Student: An arginine stands among leucines at the binding site of this target, a bacterial ArsR family transcriptional regulator.

The target sequence is: MLPRTSPSARNAGAKFPVLRKAVPVFAALGDETRLRLIALLCAGGALSITQLTIGTDITRQAVTKHLQVLADAGLVRDVRQGRERLWEFEPSRLDEARRSLDTITEQWDQALLRLKASLEA

The starting minibinder, 71 residues long, is: SEEIEKLLRRLARLYKRLRRPGISKKERKRTAKEMMRIMAKLFSIAAKNGDLELLLQLTDGLMATNRVLAQ

How does the binder meet that arginine?

Tutor: That is the target's Arg98, which lies against the binder's third helix along with Leu94 and Leu101. The binder's second helix covers the target's stretch from Phe26 to Arg36. All structures and outcomes here are model predictions, not experimental measurements.

Student: What happens on mutating the binder's phenylalanine 43 to valine, in the second helix?

Tutor: It is predicted to weaken binding greatly. Phe43 rests against the target's Phe26 and Leu29, whereas with Val43 the binder has no reliable placement. Valine is probably too short to reach that hydrophobic patch.

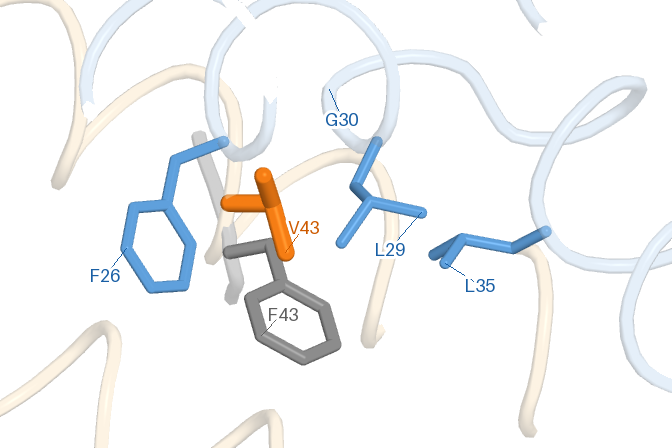
Phenylalanine 43 to valine, with the old side chain gray, the new one orange, and the target's Phe26, Leu29, Gly30 and Leu35 blue. In every panel, a dashed line is a polar contact in that particular model; only those that persist from model to model count as bonds in the text.

Student: And aspartate 60 to alanine, in the third helix?

Tutor: By the score, that is far inferior to the start. Asp60 forms a salt bridge with the target's Arg98. Alanine cannot pair with that charge, which may be why the modelled complex becomes uncertain.

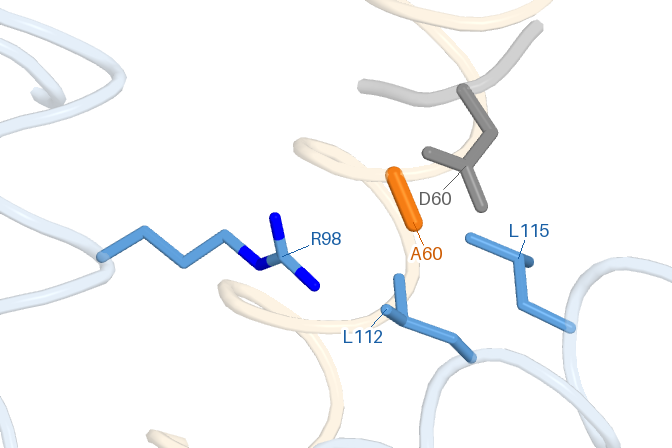
Aspartate 60 to alanine, with the target's Arg98, Leu112 and Leu115.

Student: What about phenylalanine 43 to isoleucine?

Tutor: Predicted binding weakens, though less than with valine. Again no dependable arrangement emerges. Isoleucine is hydrophobic, but seemingly cannot replace the ring against the target's Phe26 and Leu29.

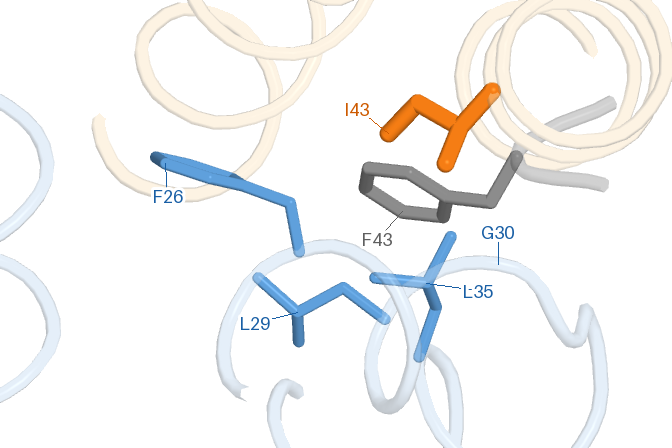
Phenylalanine 43 to isoleucine, beside the target's Phe26 and Leu29.

Student: Suppose a candidate combines serine 44 to lysine with leucine 56 to lysine.

Tutor: The pair is predicted to strengthen binding greatly, making this the best design so far. On the second helix, Ser44 hydrogen-bonds to the backbone of the target's Gly30, while Lys44 simply lies against it. On the third, Lys56 keeps leucine's contacts with the target's Arg98 and Leu101, adding a salt bridge to Asp102 and a hydrogen bond to Thr105. Elsewhere, binder Met63 meets target Leu94, and binder Lys33 eases off target Arg36. The new polar bonds plausibly help, though the mutations arrive together.

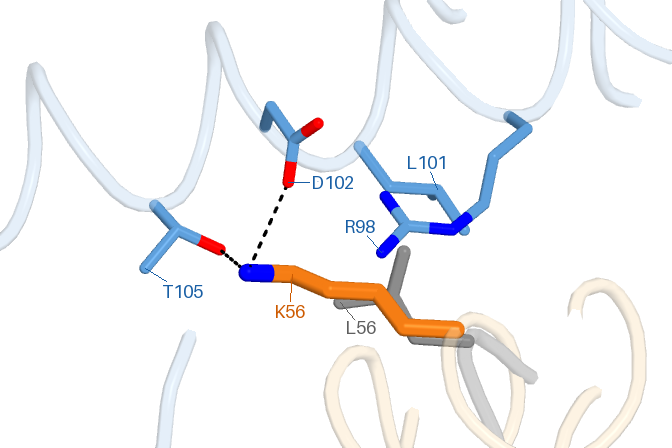
Leucine 56 to lysine, with the target's Arg98, Leu101, Asp102 and Thr105.

Student: Building on that, how does lysine 56 to valine fare?

Tutor: It is inferior by the score. Val56 holds on to the target's Leu101 but loses Arg98, Asp102 and Thr105, suggesting that lysine's reach and charge are useful here.

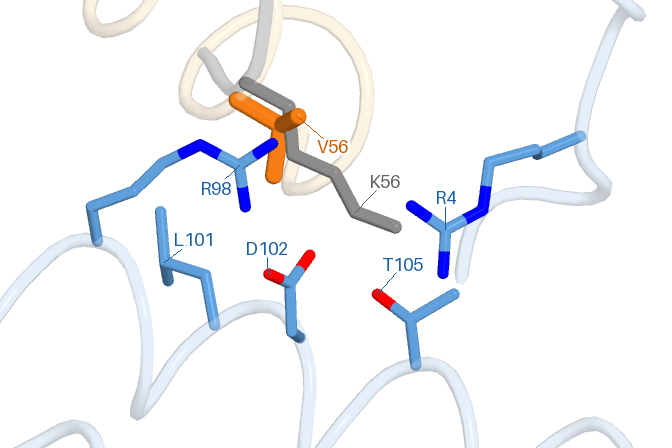
Lysine 56 to valine, near the target's Arg98, Leu101, Asp102 and Thr105.

Student: And lysine 56 to asparagine with alanine 70 to isoleucine?

Tutor: Together they are predicted to weaken binding sharply. Asn56 only grazes the target, without lysine's salt bridge or hydrogen bond, and binder Met63 leaves target Leu94. Near the binder's end, Ile70 adds the target's Cys42 to alanine's contact with Ala43. Either mutation could contribute to the loss.

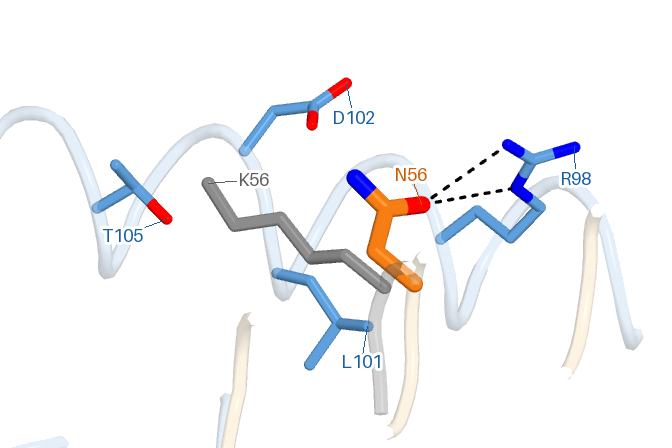
Lysine 56 to asparagine, with the target's Arg98, Leu101, Asp102 and Thr105.

Student: What does leucine 55 to tryptophan do, in the third helix?

Tutor: It makes the candidate far inferior by the score. Leu55 sits against the target's Phe26 and Leu101. Trp55 also reaches Leu94, Ala97 and Arg98, but the binder shifts, so the ring probably wins those contacts by disturbing the overall fit.

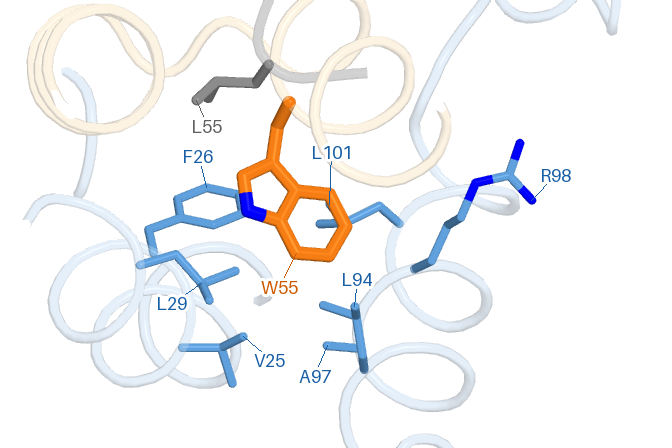
Leucine 55 to tryptophan, among the target's Phe26, Leu94, Ala97, Arg98 and Leu101.

Student: How about alanine 40 to lysine plus phenylalanine 43 to tyrosine?

Tutor: Expected binding is much weaker. Both second-helix positions keep their target partners, Asp31 and Glu32 for residue 40 and Leu29 for residue 43, yet the binder moves. Lysine gains no salt bridge from those acids. Its bulk, or tyrosine's hydroxyl near a hydrophobic patch, may be responsible.

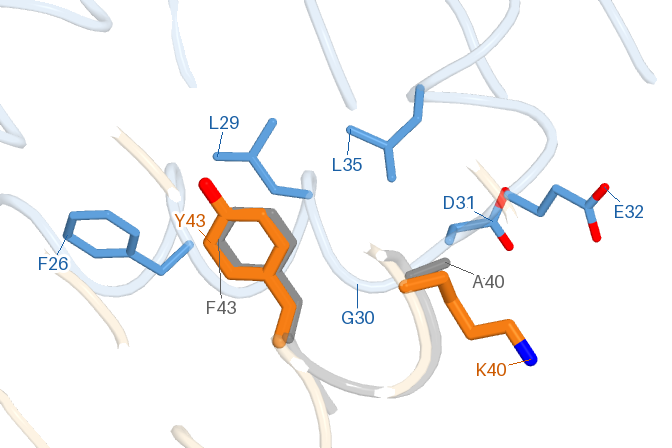
Alanine 40 to lysine and phenylalanine 43 to tyrosine, with the target's Phe26, Leu29, Asp31 and Glu32.

Student: And aspartate 60 to tyrosine with leucine 69 to tryptophan?

Tutor: That candidate is far inferior by the score, and its position on the target is uncertain. Tyrosine removes the charge that pairs with the target's Arg98. Tryptophan adds bulk at the end of the third helix, where Leu69 only brushes the target's Ala39 and Ala43. The earlier alanine result suggests that losing the bridge could be enough.

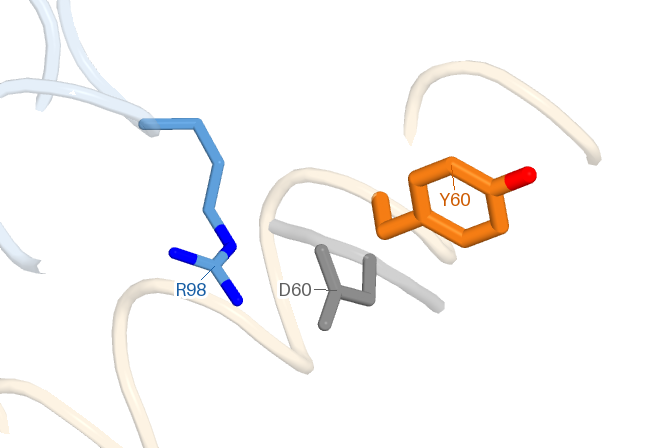
Aspartate 60 to tyrosine beside the target's Arg98, with the variant laid onto the earlier design's pose.

Student: What of lysine 56 to methionine?

Tutor: This mutation is predicted to weaken binding. Met56 still lies along the target's Arg98, Leu101 and Thr105, but the bridge to Asp102 and the hydrogen bond to Thr105 disappear. Binder Lys33 also returns to target Arg36. With similar packing, lysine's charged tip is the likely difference.

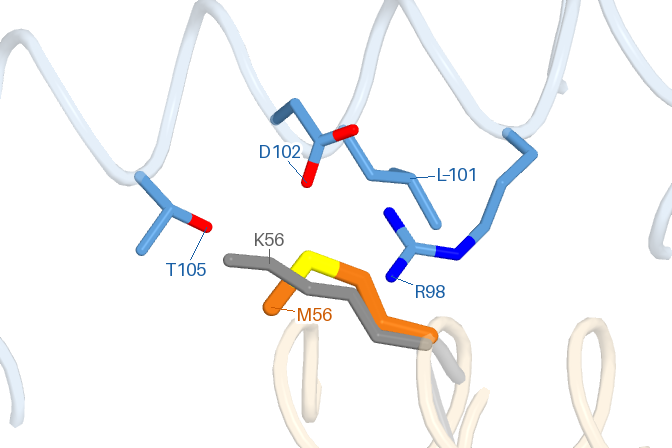
Lysine 56 to methionine, alongside the target's Arg98, Leu101, Asp102 and Thr105.

Student: And alanine 47 to glycine, late in the second helix?

Tutor: It is superior by the score and joins Lys44 and Lys56 in the best design so far. Ala47 has no lasting target contact, and Gly47 merely skims the target's Ser8 and Ala9. Elsewhere, the binder's Lys33, Met36 and Ala40 gain contact with the target's Arg36, Ala39 and Leu35, respectively. Glycine usually costs helix stability, but removing the methyl may let this helix settle closer.

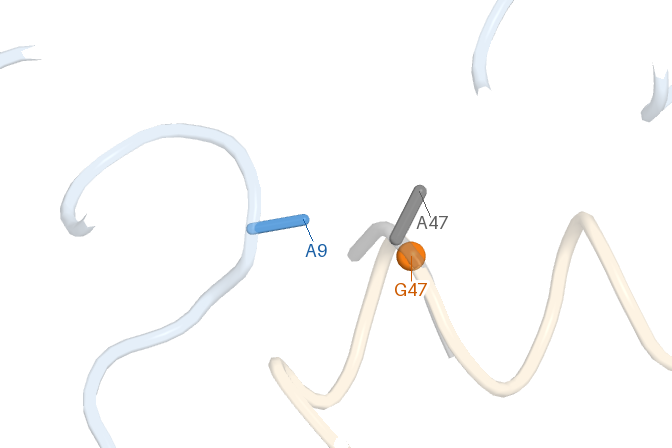
Alanine 47 to glycine, near the target's Ala9.

Student: From there, what about leucine 52 to phenylalanine with alanine 70 to phenylalanine?

Tutor: A large weakening of binding is predicted. At opposite ends of the third helix, Leu52 contacts the target's Ser6 and Ile104, and Ala70 just reaches its Cys42. With both rings, the binder cannot be placed with confidence. Crowding is possible at either end.

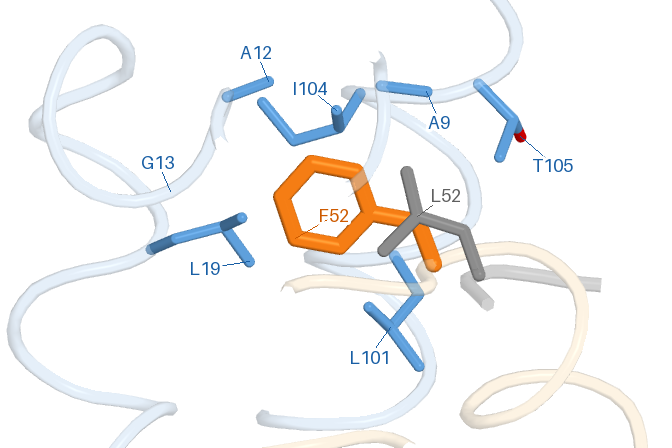
Leucine 52 to phenylalanine, with the target's Ala9, Leu19, Leu101 and Ile104.

Student: And asparagine 49 to methionine with glutamate 53 to alanine?

Tutor: The score is essentially unchanged, and neither is kept. Binder residue 49 skims the target's Ser8 either way, while Ala53 loses glutamate's faint touch on target Thr105. Binder Leu52 gains the target's Leu19 and Leu101, but Lys44 leaves target Gly30, and Lys56 loses its contact with target Arg98 and its hydrogen bond to Thr105. These changes may cancel.

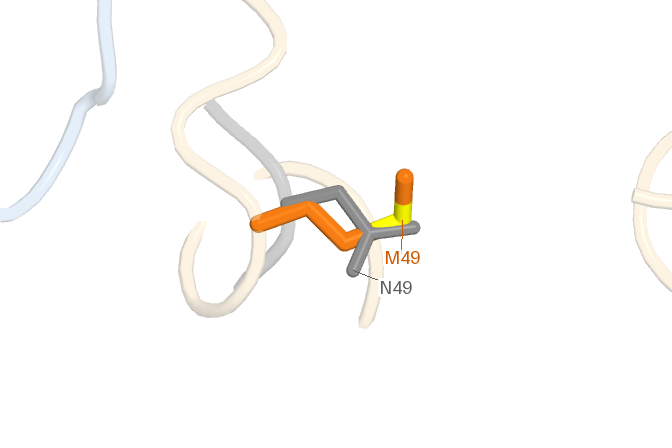
Asparagine 49 to methionine, with no target residue close enough to be drawn.

Student: How do methionine 39 to tryptophan and leucine 55 to tyrosine fare together?

Tutor: They are far inferior by the score. Residue 39, on the second helix, hardly meets the target's Leu35 in either form. Tyr55 keeps the target's Phe26 but trades Leu101 for Ala9, which binder Leu52 now also meets. The binder's Ala40 and Leu62 lose the target's Leu35 and Leu94, respectively, so added bulk may be loosening the hydrophobic fit.

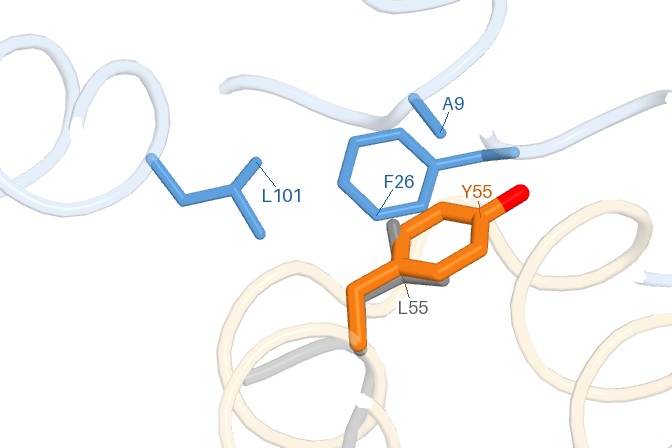
Leucine 55 to tyrosine, with the target's Ala9, Phe26 and Leu101.

Student: What about alanine 40 to valine with leucine 69 to tryptophan?

Tutor: These are predicted to weaken binding greatly. Ala40 nestles against the target's Asp31, Glu32 and Leu35, and Leu69 against its Ala39. Enlarging both leaves no trustworthy arrangement. Space may be tight at either position, but the effects cannot be separated.

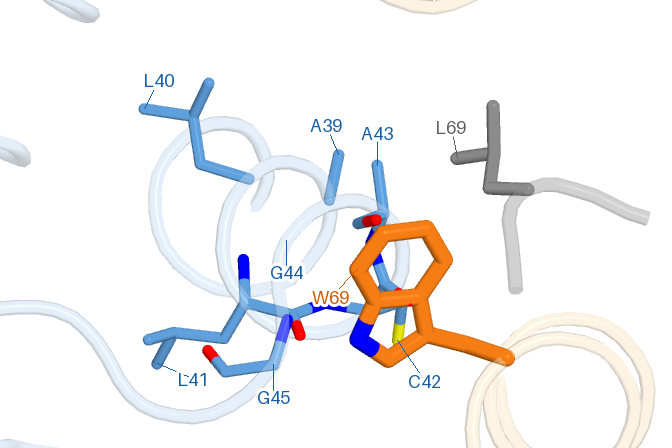
Leucine 69 to tryptophan near the target's Ala39, Cys42 and Ala43, with the variant laid onto the earlier design's pose.

Student: And lysine 56 to leucine with leucine 69 to isoleucine?

Tutor: By the score, the result is far inferior. Of lysine's target partners, Leu56 retains only Leu101. Ile69 grazes the target's Ala39 and Ala43, where leucine sits against Ala39. The binder's Ala40 and Ala70 gain the target's Gly30 and Ala43, but its Met36, Ala40 and Asp60 lose packing against Ala39, Leu35 and Arg98, respectively. The damage appears spread over both helices.

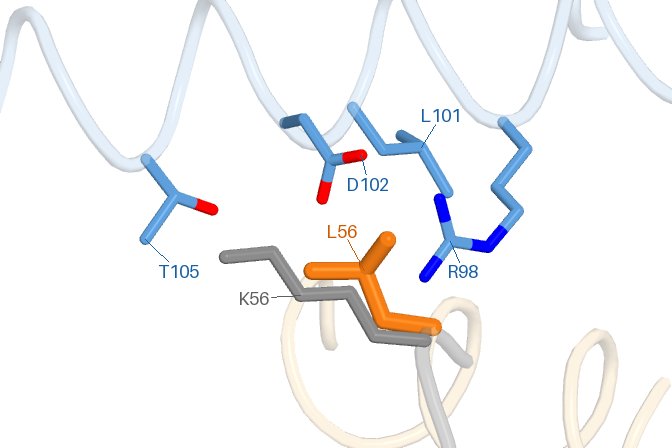
Lysine 56 to leucine, with the target's Arg98, Leu101, Asp102 and Thr105.

Student: What happens with lysine 33 to aspartate and lysine 56 to alanine?

Tutor: The combination is predicted to strengthen binding and becomes the best design so far. On the second helix, Lys33 holds a positive charge near the target's Arg36, whereas Asp33 forms a salt bridge with it. Binder Lys29 gains a hydrogen bond to the backbone of target Gly55, though it also approaches the like-charged Arg36. Ala56 gives up the bonds to the target's Asp102 and Thr105 and only brushes Arg98 and Leu101. Since other replacements of Lys56 fare poorly, the charge reversal probably outweighs a loss there, but no candidate isolates it.

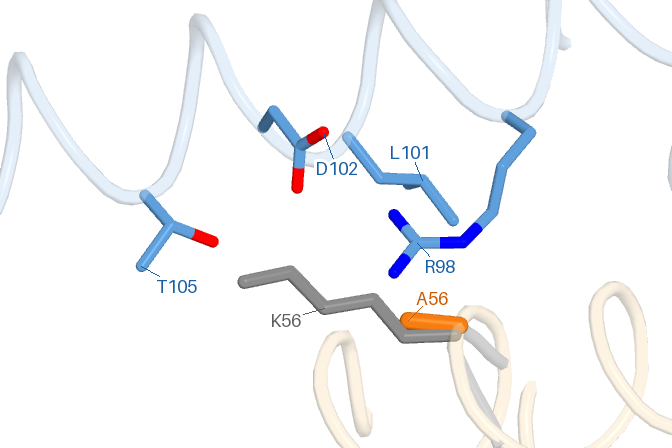
Lysine 56 to alanine, near the target's Arg98, Leu101, Asp102 and Thr105.

Student: And leucine 55 to phenylalanine with methionine 63 to isoleucine?

Tutor: That is inferior by the score. Phe55 keeps leucine's target partners, Phe26 and Leu101. Further along the third helix, Ile63 retains the target's Leu94 and Arg98 but lacks methionine's contact with Asp95, and binder Leu52 loses target Ile104. The larger ring or the shorter, branched chain could be responsible.

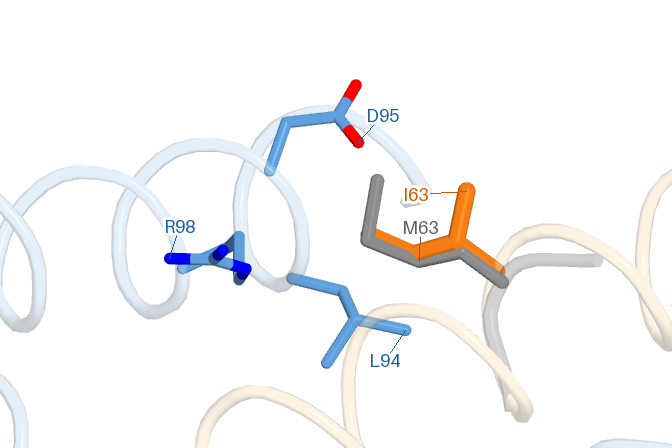
Methionine 63 to isoleucine, with the target's Leu94, Asp95 and Arg98.

Student: Which design is best overall?

Tutor: The one that differs from the start by lysine 33 to aspartate, serine 44 to lysine, alanine 47 to glycine and leucine 56 to alanine. It is far superior to the start by the score, and its interface is confidently predicted.

Its sequence is: SEEIEKLLRRLARLYKRLRRPGISKKERKRTADEMMRIMAKLFKIAGKNGDLELLAQLTDGLMATNRVLAQ

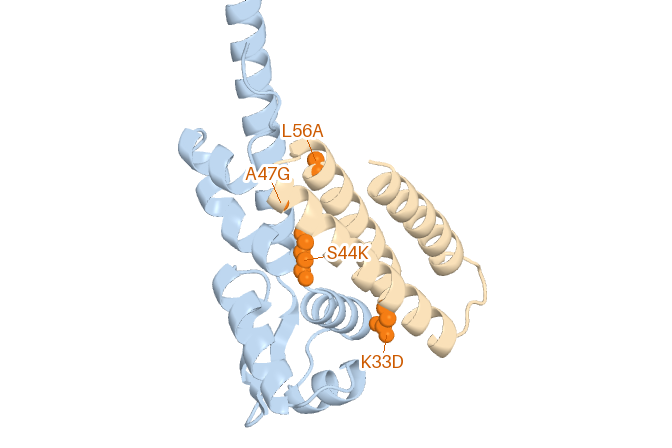
The whole final complex, with the target pale blue, the binder pale orange, and side chains that differ from the start as orange spheres.

Student: So what does this target want from a binder?

Tutor: The predictions favor acidic side chains facing its arginines: binder Asp60 at target Arg98 and, less certainly, Asp33 at Arg36. They also favor a closely fitted hydrophobic face, with binder Phe43 on target Leu29 and Leu55 on Phe26 and Leu101, supported by the binder's Met36, Leu52, Leu62, Met63 and Leu69.

Small residues appear to suit binder position 47 and probably 40. At 56, lysine reaching the target's Asp102 and Thr105 is favored over valine or methionine, though alanine is tolerated alongside Asp33.

The predictions argue against removing Asp60's charge, replacing Phe43 with smaller branched residues, or putting tryptophan at 55. Other rings at 55, and added bulk at 40, 52, 69 or 70, also look unfavorable, although that evidence comes only from paired mutations.